The target is the DAC domain of the DNA integrity scanning protein DisA from Acetivibrio thermocellus.

Target sequence: DDEIIEVLRMMAPGTSLREGLDNILLARTGALIVIGDSEKVLSLVDGGFYINKDYTPAHIYELAKMDGAIILSKDLKKILYANALLVPDTSIPTAETGTRHKTADRVAKQTGEVVVSISQRRNIITIYMGSRKYILRET

Starting nanobody, numbered sequentially along the chain: EVQLVESGGGLVQPGRSLTLSCAASGSISSTDQMGWYRQAPGKQRELVAAIRRDRTLYADSVKGRFTISRDNAKNSIYLQMNSLRPEDTALYYCARVRPGPHGKIYWGQGTQVTVSS

Folding the sequences together gives this model.
């Protein structure tokens, strides 16, 4: 499946994105990150800050300290929104139990974009793609 | 359609201060994001400062020097710019971000700030 291989490559150890995700995980702040600013994604956004700032591991780390979601451009060059409230259709079924993970699962299903949830409690990074879910483990 | 009108730009010497104002043609909810963005020649438009309710956000390059404020009674926001530097030279835009489909952003016409000796 070419789609998942491409996603896993962008988050492989050593990539700039993975460095940012690992920093958030180690800081135990948690995060909800959407990769892509499609019309479907933006239609689910209520509030937040429009940023349009260059992506760096340091920038995403600092913005993740705010509540809400971060929305990245599809090419991963920009952080477009932070502190965004994502309001997906609650009728979309999910097997997840935590609010952050439920939202991530539903947004991925509803929009087709890749959604990353970072759980400080479980010390894991979870990737949602459509109906699929992948767990990235610490080394 | 909400109209945003910026004022207060001009030519100033490095180290000096300026205050930018932005008046909105309609009522501004405290839940709307309002902000200042700037665009220097040959560069992309970038966030300078934003305010929503009681929260503010600043670009790293202006932290400690610029202050955004809101006066809901006057449907206005302000940007106090202290310790101005030549690299602050840009066209400054007021923006209103409203929730909804497509994440709409309403821009003003811009006011030029030039910092030069």
């Amino acid at each position: 499946d070419d789609e998942i291989i491409e996603v896993l490559r962008m988050m492989a150890p050593g990539t700039s994105l993975r460095e940012g995700l690992d920093n958030i995980l180690l800081a135990r702040t948690g995060a909800l990150i959407v990769i892509g600013d499609s019309e479907k994604v933006l239609s689910l956004v209520d509030g937040g800050f429009y940023i349009n700032k260059d992506y760096t591991p340091a920038h995403i780390y600092e913005l993740a300290k705010m509540d809400g979601a971060i929305i990245l451009s599809k090419d991963l060059k920009k952080i477009l929104y932070a502190n965004a409230l994502l309001v997906p259709d609650t009728s979309i079924p999910t097997a997840e139990t935590g609010t952050r993970h439920k939202t991530a699962d539903r947004v991925a299903k509803q929009t087709g974009e890749v959604v990353v949830s970072i759980s400080q409690r479980r010390n894991i990074i979870t990737i949602y793609m459509g109906s699929r879910k992948y767990i990235l483990r610490e080394t | 359609e909400v109209q945003l009108v910026e004022s207060g730009g001009g030519l100033v010497q490095p180290g000096r201060s300026l205050t930018l104002s932005c008046a909105a043609s309609g009522s501004i909810s405290s839940t709307d994001q309002m902000g200042w963005y700037r665009q220097a020649p040959g560069k992309q438009r970038e966030l300078v400062a934003a305010i929503r309710r009681d929260r503010t956000l600043y670009a790293d390059s202006v932290k400690g020097r610029f202050t955004i404020s809101r006066d809901n009674a006057k449907n206005s926001i302000y940007l106090q710019m202290n310790s101005l530097r030549p690299e602050d030279t840009a066209l400054y835009y007021c923006a209103r971000v409203r929730p909804g489909p497509h994440g709409k952003i309403y821009w003003g016409q811009g006011t030029q700030v030039t910092v030069s000796s």

All structures and binding changes described here are computed predictions, not measurements.

## Mutant 1: positions 33 and 50

Grafting Q to F at position 33 (CDR1) and A to Y at position 50 (CDR2) onto the starting nanobody, the first parent, greatly loosens its predicted grip. Both original side chains rest against target F49, and binder Q33 also hydrogen bonds to the backbone of target Y50. The mutant cannot be placed reliably, so crowding by the new rings is only a guess. The parent stays.

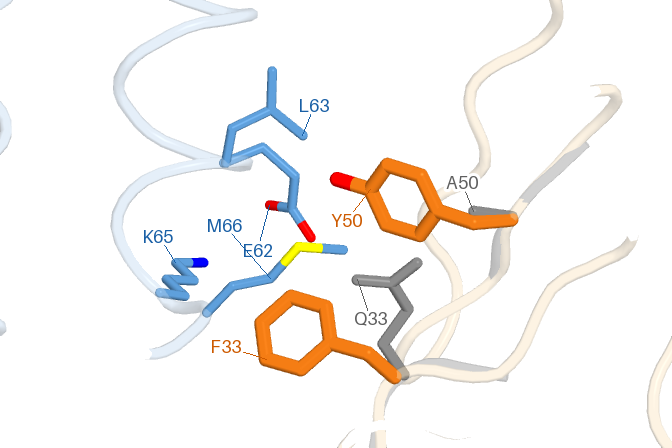
Q to F at position 33 and A to Y at position 50 near target E62, L63, K65 and M66, with the parent overlaid on the new pose; old side chains are gray, new ones orange and target residues blue. Each close-up shows one of several predicted models, with close polar atoms joined by dashes; the text goes by what most predictions agree on, which may be fewer bonds.

## Mutant 2: positions 55 and 57

The predicted effect of R to K at position 55 and L to Y at position 57, both in CDR2, is improved target engagement. Binder K55 settles against target F49, which the arginine only grazed. Binder Y57 keeps the leucine's contact with target F49 and extends to I51, L63 and M66. The ring plausibly covers this hydrophobic patch better, though neither replacement is tested alone. This mutant becomes the parent.

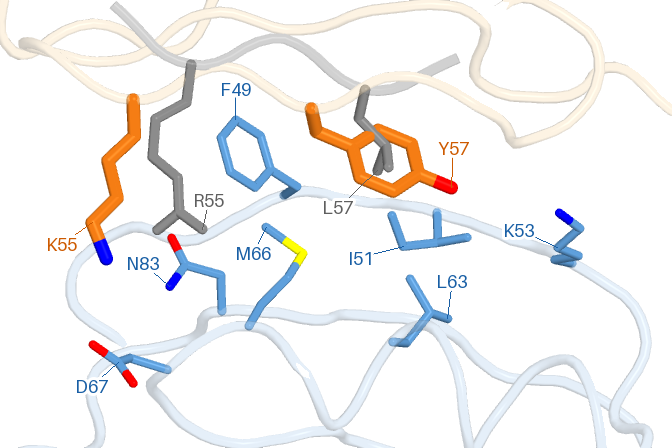
L to Y at position 57 and R to K at position 55, with target F49, I51, L63 and M66.

## Mutant 3: positions 33 and 57

In terms of predicted binding, Q to S at position 33 with Y to W at position 57 is a step backward. Binder S33 still meets target F49 and adds a hydrogen bond to the G48 backbone. Binder W57 holds target L63 and M66 but gives up F49 and I51, suggesting that the larger ring fits the patch less well. Neither replacement is kept.

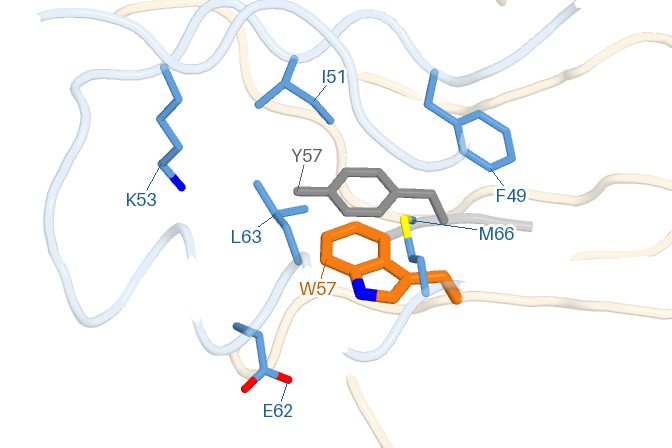
Y to W at position 57, with target F49, I51, L63 and M66.

## Mutant 4: positions 52 and 55

The model says R to Q at position 52 and K to R at position 55 leave the interface about as strong as the parent's. Binder Q52 stays against target G47 and trades contact with F49 for a hydrogen bond to the G48 backbone. Binder R55 leaves target F49 to hydrogen bond with N83. The polar gains may simply offset the lost packing. The parent is unchanged.

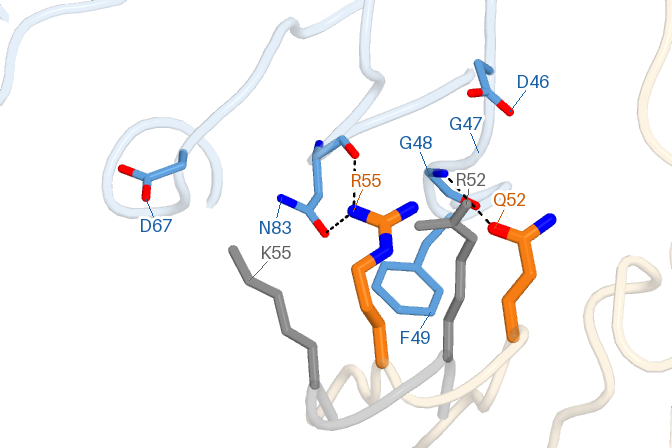
R to Q at position 52 and K to R at position 55, with target G47, G48, F49 and N83.

## Mutant 5: positions 52, 57 and 102

The thing to know about R to Q at position 52, Y to L at position 57 and H to Y at position 102 is that together they weaken the predicted interaction. Binder Q52 again bonds to the target G48 backbone, and Y102 in CDR3 turns a marginal contact with target E39 into a hydrogen bond. Binder L57 loses target I51 and L63, which may outweigh those gains. The parent stays.

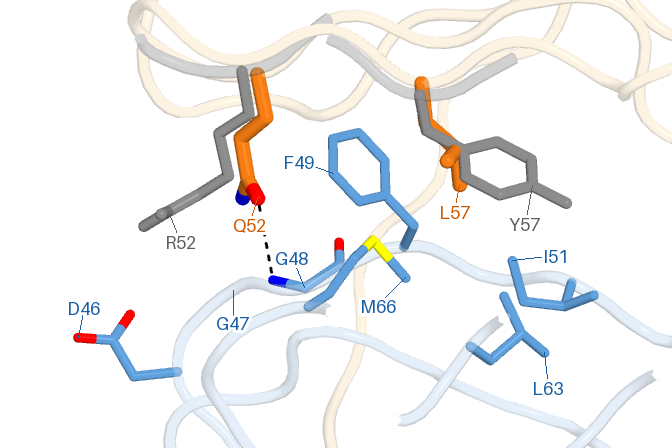
Y to L at position 57 and R to Q at position 52, with target G48, F49, I51, L63 and M66.

## Mutant 6: positions 33 and 101

Grafting Q to I at position 33 and P to S at position 101 onto the parent sharply loosens its computed grip. In the parent, binder Q33 lies against target F49, and binder P101 against target E39 and S43. The mutant has no trustworthy bound arrangement, so its contacts cannot explain the drop. It is set aside.

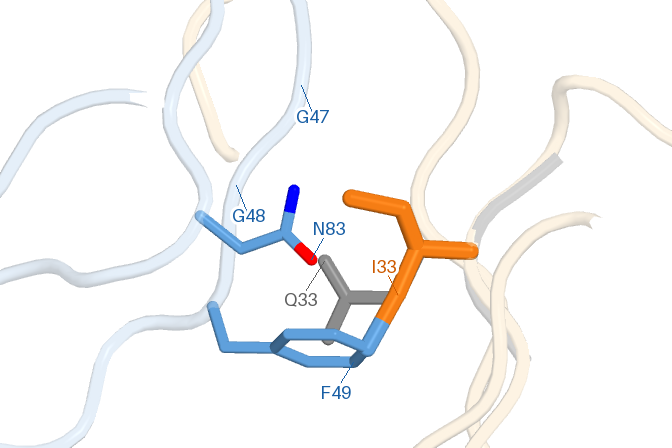
Q to I at position 33 near target G47, G48, F49 and N83, with the parent overlaid on the new pose.

## Mutant 7: positions 50, 101 and 105

With A to V at position 50, P to F at position 101 and I to L at position 105, predicted engagement is reduced. Binder V50 and L105 keep their respective target partners, F49 and Y50, but binder F101 finds nothing to replace the proline's hold on target E39 and S43. The nanobody shifts, and its Y57 comes off target F49 and M66, a possible source of the loss. The parent stays.

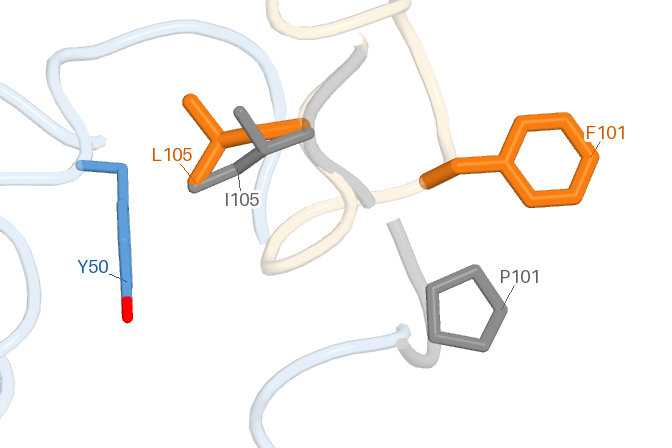
P to F at position 101 and I to L at position 105, with target Y50 and the parent overlaid on the new pose.

## Mutant 8: positions 98, 99 and 103

For predicted binding, combining R to I at position 98, P to L at position 99 and G to I at position 103 is a large step backward. Binder R98 and P99 have no lasting target contact in the parent, while the backbone of binder G103 hydrogen bonds to target Y81. No dependable pose emerges for the mutant, perhaps because CDR3 changes shape. All three replacements are dropped.

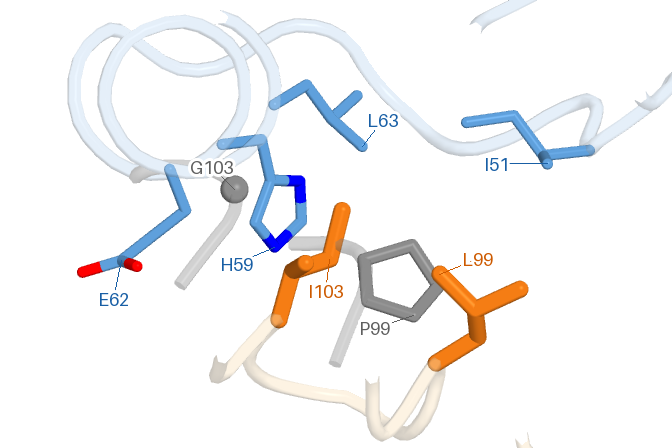
G to I at position 103 and P to L at position 99 near target I51, H59, E62 and L63, with the parent overlaid on the new pose.

## Mutant 9: positions 55, 57 and 97

According to the model, K to E at position 55, Y to F at position 57 and V to I at position 97 leave interface strength roughly unchanged. Binder F57 covers the same hydrophobic patch as the tyrosine, suggesting that the hydroxyl is dispensable. Binder E55 only brushes target F49, where the lysine rested, and binder I97 meets target Y50 as the valine did. The parent is retained.

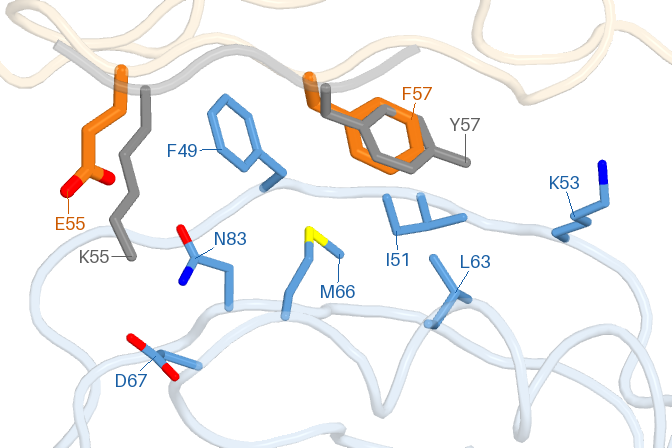
Y to F at position 57 and K to E at position 55, with target F49, I51, L63, M66 and N83.

## Mutant 10: positions 33 and 50

The main point about Q to W at position 33 and A to V at position 50 is that the pair greatly weakens the predicted interaction. Both positions face target F49 in the parent, and the mutant cannot be positioned with any certainty. As in mutant 1, enlarging both side chains may leave too little room for that ring. The parent stays.

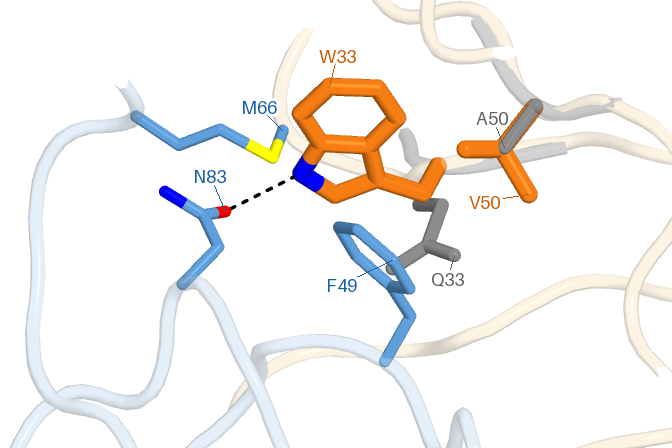
Q to W at position 33 and A to V at position 50 near target F49, M66 and N83, with the parent overlaid on the new pose.

## Mutant 11: positions 56 and 57

Putting T to K at position 56 and Y to I at position 57 into the parent loosens its modelled grip. Binder K56 loses the threonine's faint contact with target F49. Binder I57 reaches target F49 and M66 but no longer I51 or L63, and the pose moves. A short, branched side chain may be a poor substitute for the ring. Neither replacement is kept.

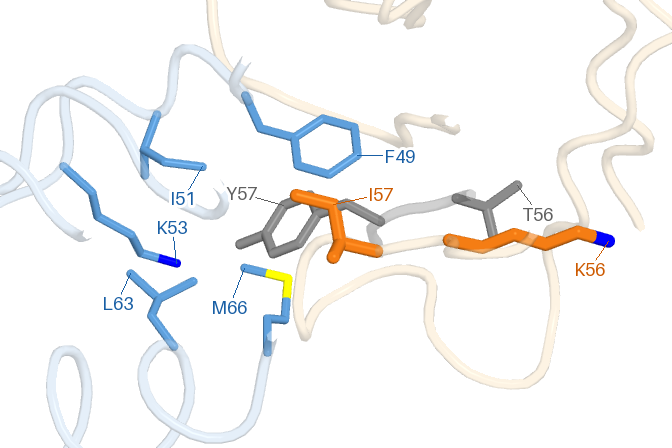
Y to I at position 57 and T to K at position 56, with target F49, I51, L63 and M66.

## Mutant 12: positions 51 and 101

After I to W at position 51 and P to N at position 101, predicted engagement is comparable to the parent's. Binder position 51 only skims target F49 with either side chain. Binder N101 loses the proline's contacts with target E39 and S43, while new hydrogen bonds elsewhere, to target G48, I51 and N52, may compensate. The parent is unchanged.

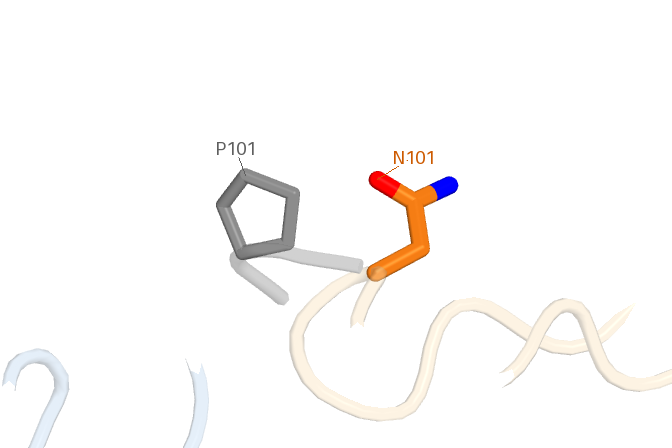
P to N at position 101, with the parent overlaid on the new pose and no target residue near enough to draw.

## Mutant 13: positions 33 and 101

In terms of predicted binding, Q to H at position 33 with P to H at position 101 is neither a gain nor a loss. Binder H33 keeps target F49, adds G47 and hydrogen bonds to G48 and N83. Binder H101 leaves target E39 and S43, and its backbone bonds to target D46. These contacts belong to a different pose, so they are not simple additions to the old interface. The parent stays.

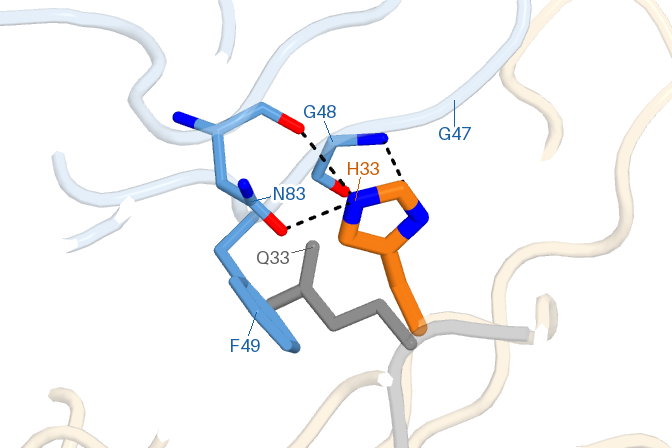
Q to H at position 33 near target G47, G48, F49 and N83, with the parent overlaid on the new pose.

## Mutant 14: positions 99 and 102

The model says P to L at position 99 and H to T at position 102 strengthen the interface. Where the proline had no stable partner, binder L99 lies against target G47, G48, Y50 and Y81. Binder T102 gives up only glancing contacts with target E39, L42 and Y81. New nonpolar burial is a likely explanation, although the replacements are not separated. This mutant becomes the parent.

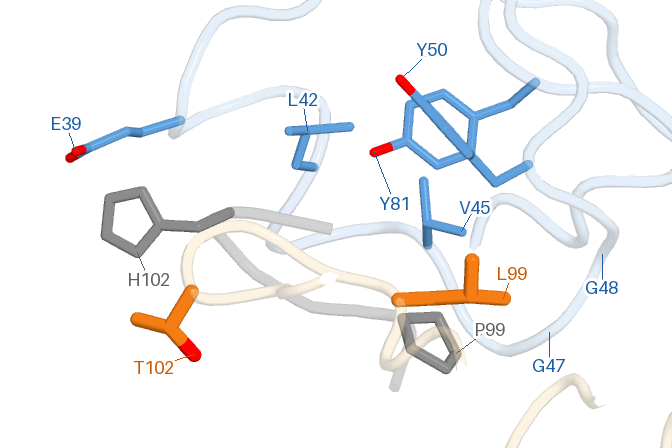
P to L at position 99 and H to T at position 102, with target E39, L42, G47, G48, Y50 and Y81.

## Mutant 15: positions 99, 100 and 103

The thing to know about L to Y at position 99, G to R at position 100 and G to I at position 103 is that together they strengthen the predicted interaction. Binder Y99 lies along target V45 to G48 and Y81, and hydrogen bonds to the target backbone at G48, F49 and Y50, which a leucine side chain cannot do.

Both glycines made little or no contact. Now binder R100 bonds to the backbone of target S43 and V45 and leans on D46, while binder I103 meets the hydrophobic target residues L42, V45 and Y81. These gains apparently outweigh the contacts that binder P101 loses. All three replacements pass into the new parent.

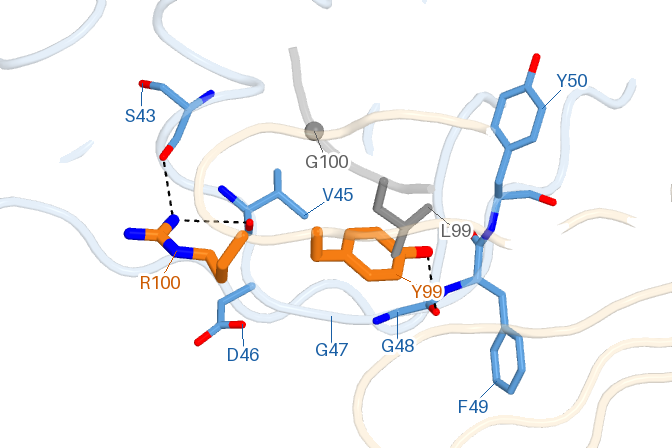
L to Y at position 99 and G to R at position 100, with target S43 and V45 through Y50.

## Mutant 16: positions 50 and 100

Grafting A to M at position 50 and R to M at position 100 onto the parent greatly loosens its predicted grip. Binder M50 reaches target I51 as well as F49, but binder M100 keeps none of the arginine's contacts. The pose shifts, and framework Y37 of the binder loses target Y50. Extra bulk at position 50, lost hydrogen bonds at position 100, or both could be responsible. The parent stays.

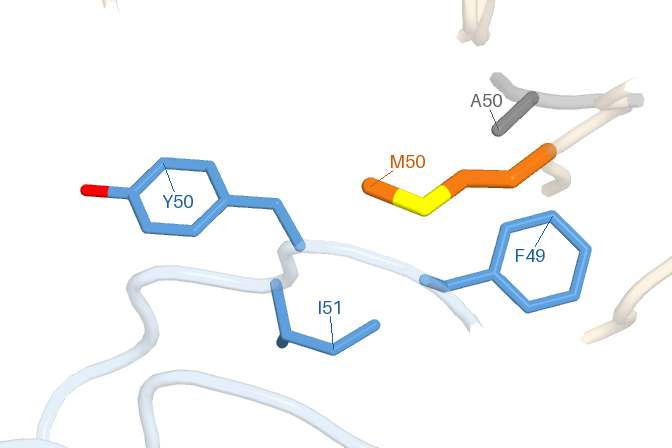
A to M at position 50, with target F49, Y50 and I51.

## Mutant 17: positions 52 and 57

With R to S at position 52 and Y to L at position 57, computed engagement is comparable to the parent's. Binder S52 keeps target F49 and exchanges packing against G47 and G48 for a hydrogen bond to the G48 backbone. Binder L57 loses target I51 and the hydrogen bond to K53 but touches F49, L63 and M66. The cost of leucine here therefore seems to depend on the surrounding sequence. The parent is retained.

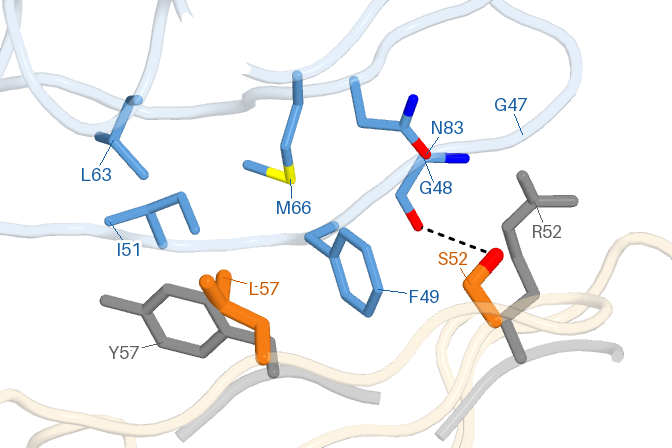
Y to L at position 57 and R to S at position 52, with target G48, F49, I51, L63 and M66.

## The final design and what the predictions favor

The best design is mutant 15. Relative to the start, it carries K55, Y57, Y99, R100, T102 and I103. It is predicted to bind far better, with moderate confidence in the modelled interface.

Final sequence: EVQLVESGGGLVQPGRSLTLSCAASGSISSTDQMGWYRQAPGKQRELVAAIRRDKTYYADSVKGRFTISRDNAKNSIYLQMNSLRPEDTALYYCARVRYRPTIKIYWGQGTQVTVSS

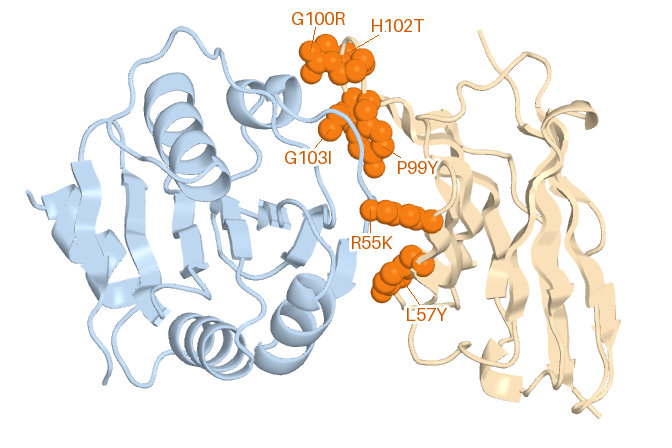
The final complex, with the target pale blue, the binder pale orange and side chains that differ from the start as orange spheres.

The predictions favor a binder that surrounds the target loop from V45 to I51, covering its aromatic rings and hydrogen bonding to its backbone. Binder Q33, A50, R52, K55 and Y57 gather around target F49, while binder Y37 and I105 meet target Y50.

At binder position 57, tyrosine or phenylalanine appears to suit the hydrophobic patch around target F49, I51 and L63. Mutants with tryptophan or isoleucine fare worse, and leucine keeps pace only alongside S52 and the remodelled CDR3. In CDR3, the favored combination is a hydrogen-bonding aromatic at 99, a long hydrogen bond donor at 100 and a hydrophobic side chain at 103. Binder positions 52 and 55 tolerate several polar residues.

The predictions argue against enlarging binder A50 or placing a bulky hydrophobic residue at position 33, where glutamine or histidine is accepted: every such mutant loses ground, though always with other replacements present. Binder R98 is also safer kept, since it is the only position in mutant 8 whose replacement never reappears in an improved design.